# Minibinder mutations against a ribonuclease P protein component

The target was the ribonuclease P protein component from unclassified Bacteroidota.

Target sequence: MLLTFKKLEHLKSRKSINLLITEGNAFVVFPIKTRWIIVSEAQEVSVKCAFSVPKRKFKKAVDRNYIKRIMREAYRLNKENLLTLFNNKDQKLHLLLTFIGDEMLNYKEIESKIILTLQRLIKLNEKNINSNSDTVS

Starting binder sequence: GIEFLERIIEMGERLIKRLGEMVDRLEERLGGKDPKLFARLESIINRRIKPTDLIVEAAEEMKEELEAQLQ

Structure prediction before any mutation:
Amino acid sequence: MLLTFKKLEHLKSRKSINLLITEGNAFVVFPIKTRWIIVSEAQEVSVKCAFSVPKRKFKKAVDRNYIKRIMREAYRLNKENLLTLFNNKDQKLHLLLTFIGDEMLNYKEIESKIILTLQRLIKLNEKNINSNSDTVS
Amino acid sequence: GIEFLERIIEMGERLIKRLGEMVDRLEERLGGKDPKLFARLESIINRRIKPTDLIVEAAEEMKEELEAQLQ
């Protein structure tokens, strides 16, 4: 199985990110804060995801890039069940995953939290399939 | 000023962390035993996380603007 995080899966649009921050749903599996929103069927992939590490908490760019890289890797390796939930649906998903912890964590620690985050996203959305008003953009 | 905004951000992030931990504890206790109750409690808590996060994001933006003016 090819587990990639392709360019099309990156959430890059400034408009889409702003909408996610202002209107999106929120939950936390500490230290991972998640913003998510269901959008119309205007994208080629089921899910687009962005990653953020606030400069306020980590002054060194190398530290922020490390955390962002391992979050992205953990997402890449564990995203399949979430993508499957939205496959062949009119509804698509936008995600922003933000690290809000105060300490550097290793890959295993972040991966465990990313796995829980993705499981929670699945549970939150499996009941709302196909007609929830929260999903129309 | 900047110190006030930092306090708002810290308080908001602490509340967000606590609310997330509350969901985690409820999932451990109720997730398999009463998933309907867990889902209702989770929804209530998540509705508290979102407005708190909006306050934190706004305070961070205001702080960044003030810091830029001081440089």

All structures and binding effects described here were computed, not measured.

## Step 1: E27L/E42K

E27L/E42K replaced a glutamate on each binder helix, both salt-bridged to target R120. Predicted binding was far weaker than for the starting design, which remained the parent. The variant could not be placed reliably. Removing both acids and putting a lysine near the arginine probably turned attraction into repulsion.

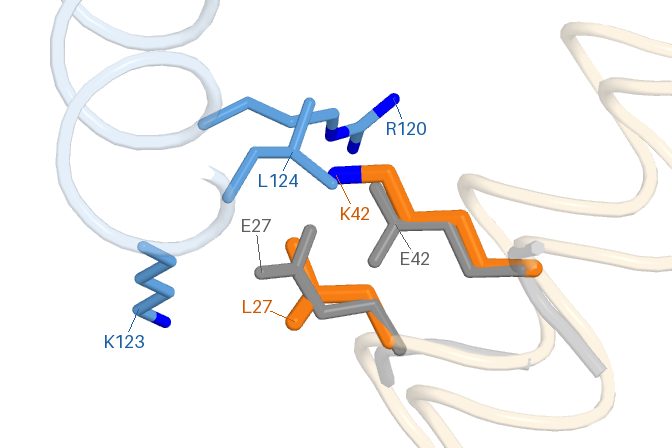
E27L/E42K laid onto the parent's pose near target R120, K123 and L124, with old side chains gray, new ones orange and target residues blue. Only one of the repeated predictions is pictured each time, with dashes for its possible hydrogen bonds; some don't hold up in repeat predictions, and the text doesn't count them.

## Step 2: E13Q/D53Q

Before E13Q/D53Q, binder E13 formed salt bridges with target R56 and K57, and binder D53 with target K33 and R35. The variant was less likely to bind, by the model, and was dropped. The binder shifted pose: its Q13 grazed target R120, while its Q53 met target V29 and hydrogen-bonded to the backbone of target F30. Neutral amides apparently could not hold the original arrangement.

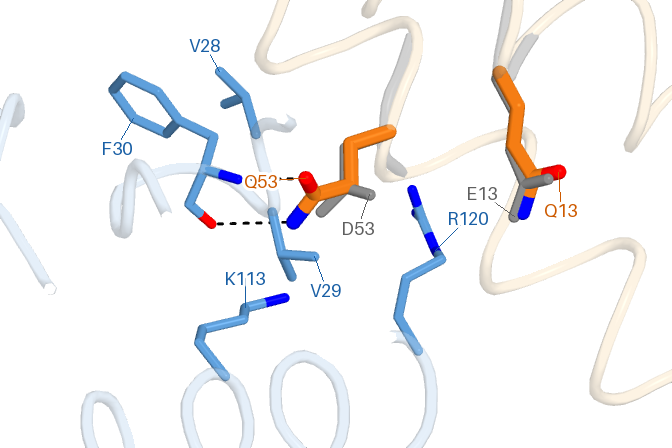
E13Q/D53Q, with the parent laid onto the new pose, near target V28, V29, F30, K113 and R120.

## Step 3: I9A/K17M

I9A/K17M changed helix 1 residues that rested against target R56 and F30, respectively. Predicted binding weakened sharply, and the parent stayed. No dependable pose emerged. Alanine may have been too short to reach the arginine, but the loss of the lysine could also have mattered.

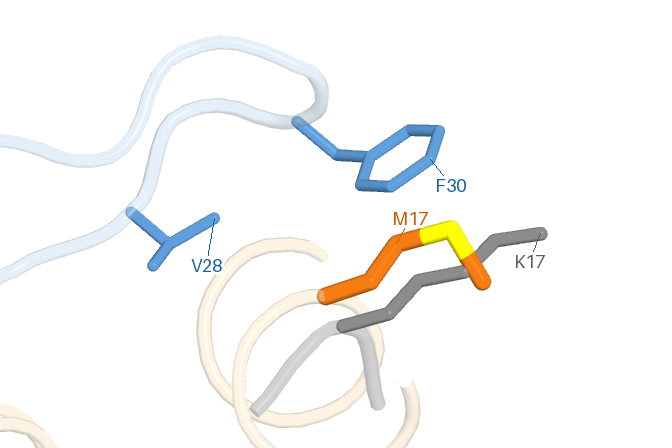
K17M laid onto the parent's pose beside target V28 and F30.

## Step 4: I9E/G20V

I9E/G20V altered the isoleucine against target R56 and a helix 1 glycine that skimmed target V28. By the model, this variant was much less likely to bind, and it was discarded. Its placement was uncertain. Valine may have crowded the target strand, or glutamate may have replaced useful nonpolar packing.

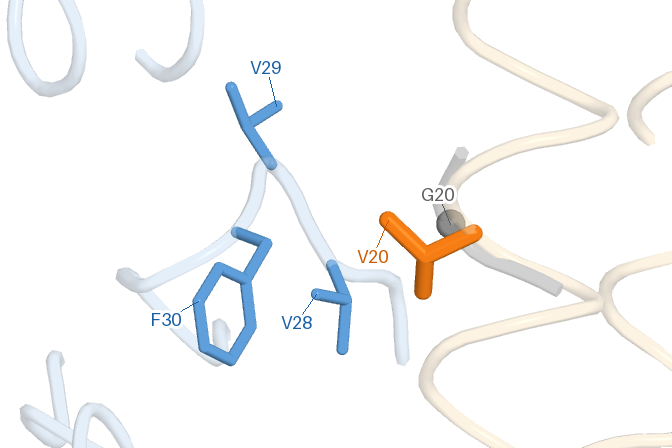
G20V laid onto the parent's pose beside target V28, V29 and F30.

## Step 5: I16L/K63A

In I16L/K63A, the helix 1 isoleucine had contacted target V28, while the helix 2 lysine had no lasting target contact. Predicted binding was essentially unchanged, and neither mutation was kept. Leucine still lay against target V28, so the similarly sized hydrophobic residue seemed to do the same job.

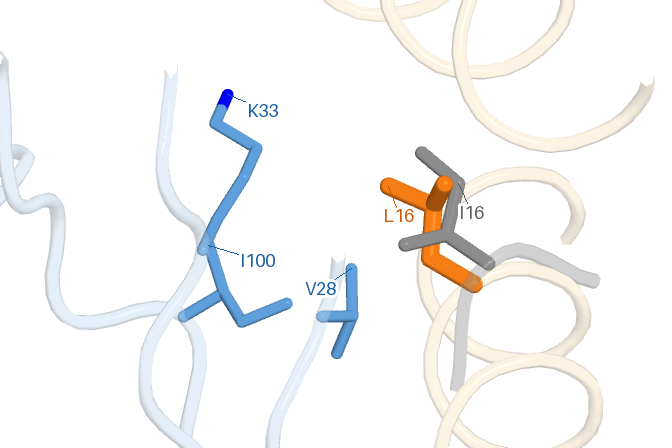
I16L with target V28, K33 and I100.

## Step 6: E27A/E42I

E27A/E42I put nonpolar residues in place of the glutamates paired with target R120. The result was far weaker predicted binding, so the parent was retained. The model found no reliable pose. Since no positive charge was added here, losing the acids may have been enough to explain step 1 as well.

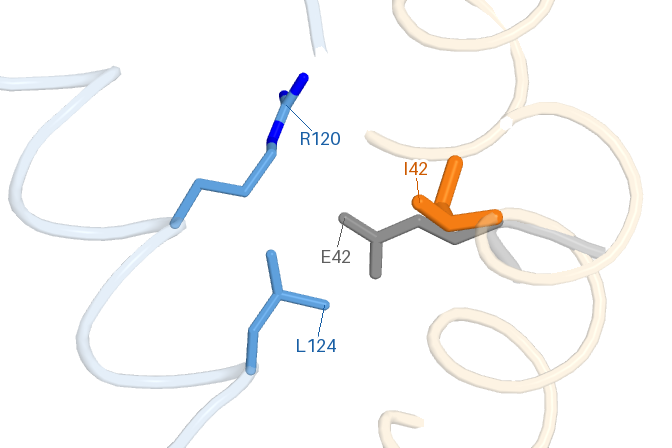
E42I laid onto the parent's pose near target R120 and L124.

## Step 7: K36E/E57H

K36E/E57H changed helix 2, where K36 had no stable target contact and E57 touched target I21 and formed a salt bridge with target K33. Predicted binding was stronger, and this variant became the parent. Histidine kept the contact with target I21 without the salt bridge, and a hydrogen bond from binder K50 moved from the backbone of target E23 to that of I21. Histidine may have suited its hydrophobic neighbor better, though K36E could also have helped by making the binder more negative toward a basic target.

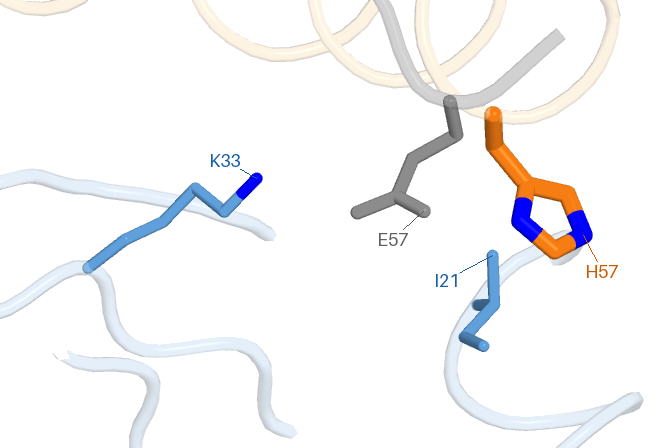
E57H with target I21 and K33.

## Step 8: G1S/I16M

G1S/I16M changed the binder's N-terminal residue, which had no regular target partner, and the isoleucine against target V28. The model rated the variant far more likely to bind, and both mutations were carried forward. Binder M16 lay against target K33, and binder E13 gained contact with target I100. Binder S1 stayed free, so methionine's longer, flexible side chain was the likelier cause, although it was not tested alone.

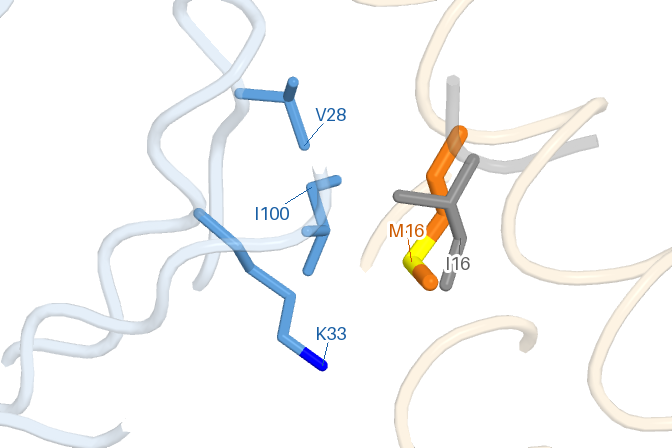
I16M with target V28, K33 and I100.

## Step 9: E36R/I49D

E36R/I49D replaced a glutamate that only brushed target K127 and a helix 2 isoleucine seated on target A26 and F27. Predicted binding became much weaker, and the pair was rejected. The complex could not be modelled with confidence. Position 36 had earlier carried a positive residue, which pointed to aspartate on the hydrophobic patch as the larger problem.

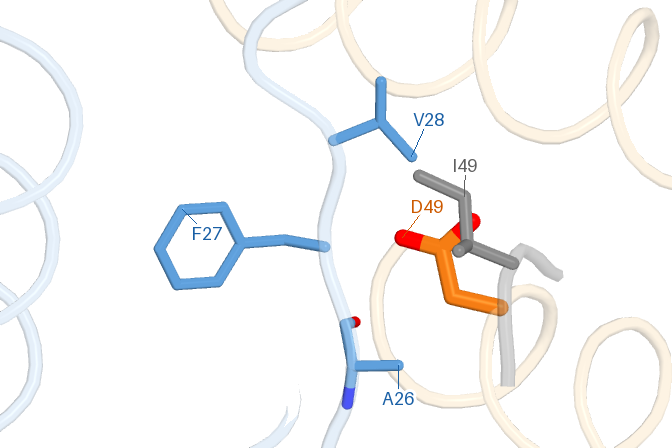
I49D with target A26, F27 and V28.

## Step 10: I9W/G20M

I9W/G20M enlarged both the residue against target R56 and the glycine at the edge of target V28. This design was far less likely to bind, by the model, and the parent stood. It had no trustworthy pose. As in step 4, position 20 may have lacked room for a side chain, but position 9 changed both times too.

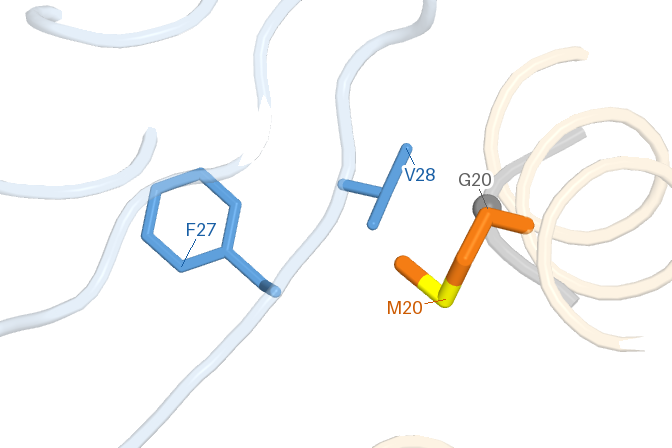
G20M laid onto the parent's pose beside target F27 and V28.

## Step 11: K17R/D24E

K17R/D24E preserved charge on helix 1, where K17 leaned on target F30 and D24 formed a salt bridge with target R120. Predicted binding held about level, leaving the parent in place. Arginine maintained the F30 contact, whereas glutamate only grazed target V28, V29, F30 and R120. The salt bridge from position 24 therefore seemed dispensable.

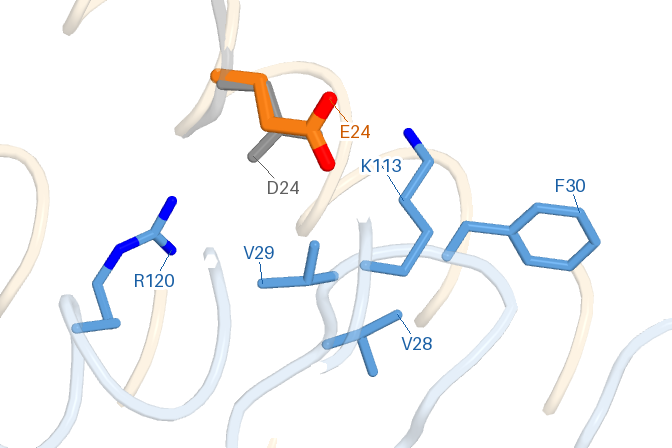
D24E with target V28, V29, F30, K113 and R120.

## Step 12: K50R/E60A

K50R/E60A changed helix 2, where K50 hydrogen-bonded to the backbone of target I21 and G24, and E60 paired with target R56. Predicted binding was weaker, and the mutations were dropped. Arginine kept those hydrogen bonds and also reached the backbone of target T22, while alanine made no steady contact. The lost salt bridge probably outweighed any gain from arginine.

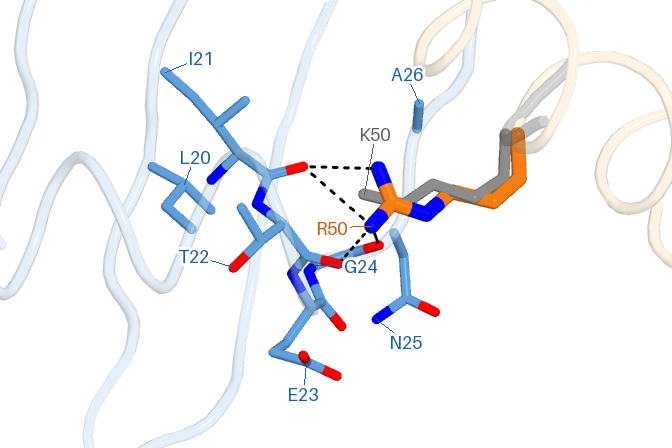
K50R with the target stretch from L20 to A26.

## Step 13: M11R/D24E

M11R/D24E changed a helix 1 methionine outside the interface and the aspartate paired with target R120. By the model, the variant was about as likely to bind as the parent, which was kept. Binder R11 found no partner, and binder E24 again made only glancing contacts, supporting the reading of step 11.

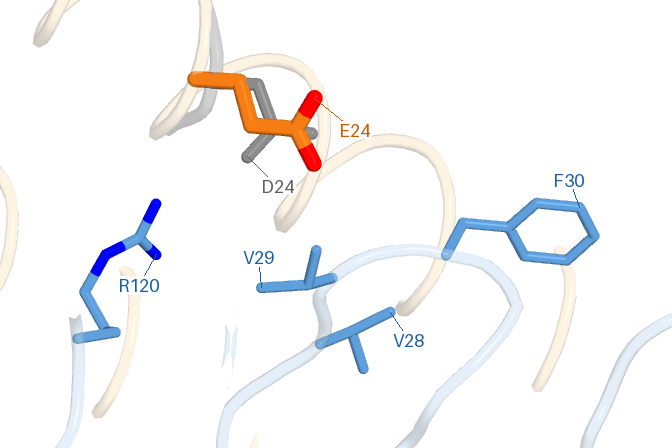
D24E with target V28, V29, F30 and R120.

## Step 14: K17R/M22R

K17R/M22R replaced the lysine against target F30 and a helix 1 methionine with no persistent target contact. Predicted binding hardly moved, and the parent stayed. Binder R17 lay against target F30 while binder R22 remained free. Either long basic side chain could apparently cover the aromatic ring.

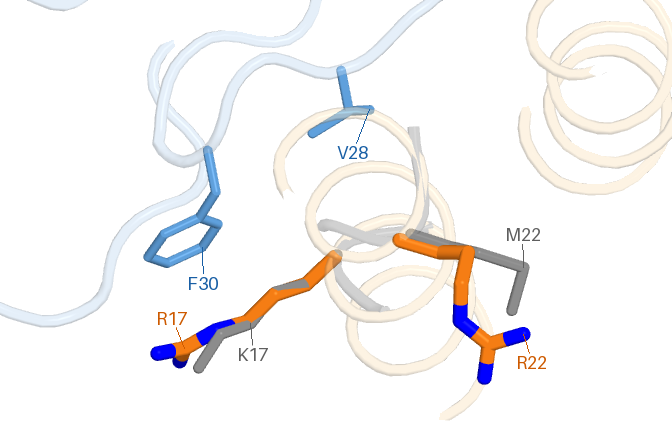
K17R/M22R with target V28 and F30.

## Step 15: V23D/E42D

V23D/E42D changed a helix 1 valine that lightly touched target R120 and shortened a glutamate salt-bridged to it. Predicted binding was far weaker, and the variant was discarded. Both aspartates nevertheless formed salt bridges with that arginine. Binder I49 gained contact with target V28, and binder E13 lost target I100. These contacts did not readily explain so large a drop; aspartate's poor helix propensity may have destabilized the binder.

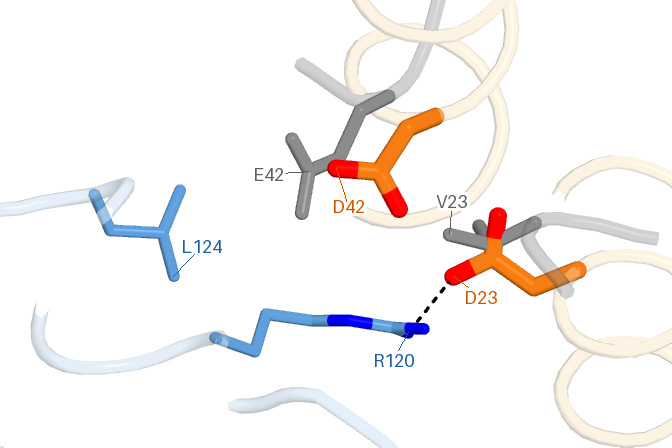
V23D/E42D with target R120 and L124.

## Step 16: M16E/H57E

M16E/H57E put acids in place of the methionine against target K33 and the histidine against target I21. The model judged binding much less likely, and the parent was retained. Both contacts persisted, and salt bridges formed from binder E16 to target K33 and from binder E57 to target R35, but binder E13 lost target I100. Burying charge beside nonpolar groups probably cost more than the salt bridges returned.

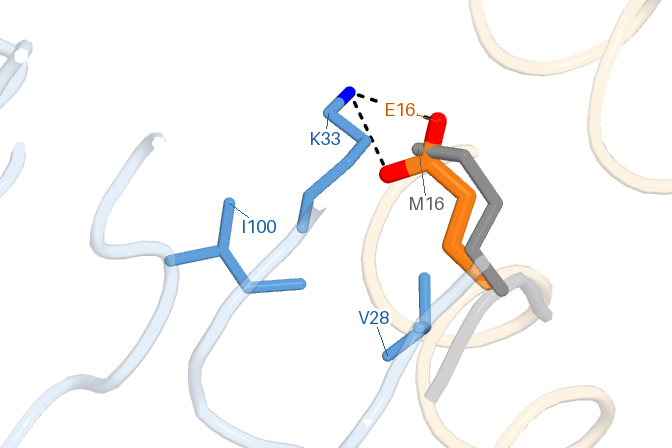
M16E with target V28, K33 and I100.

## Final design: G1S/I16M/K36E/E57H

The best design came from step 8. Its predicted binding was far stronger than the starting design's, and its interface was modelled with confidence.

Final binder sequence: SIEFLERIIEMGERLMKRLGEMVDRLEERLGGKDPELFARLESIINRRIKPTDLIVHAAEEMKEELEAQLQ

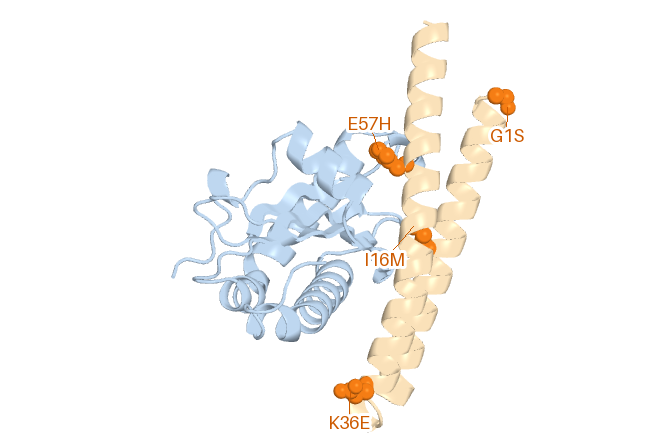
The final complex, with the target pale blue, the binder pale orange and the side chains of G1S/I16M/K36E/E57H as orange spheres.

## What the predictions favored

The predictions favored acids facing the target's basic residues: binder E27 and E42 at target R120, binder E13 at target R56 and K57, binder E60 at target R56, and binder D53 at target K33 and R35. Binder K50 supplied hydrogen bonds to the target backbone.

For packing, they favored isoleucine at binder positions 9 and 49, methionine at 16, histidine at 57, and lysine or arginine at 17, with glycine retained at 20. Binder positions 11, 22, 24 and 63 tolerated the substitutions tried. Because mutations came in pairs, preferences at single positions remained inferences.

The changes to avoid, by the model, were removing the acids at binder 27 and 42 or at 13 and 53, replacing I9 while enlarging G20, and putting acids at the hydrophobic positions 16, 23 and 49, even where a new salt bridge could form.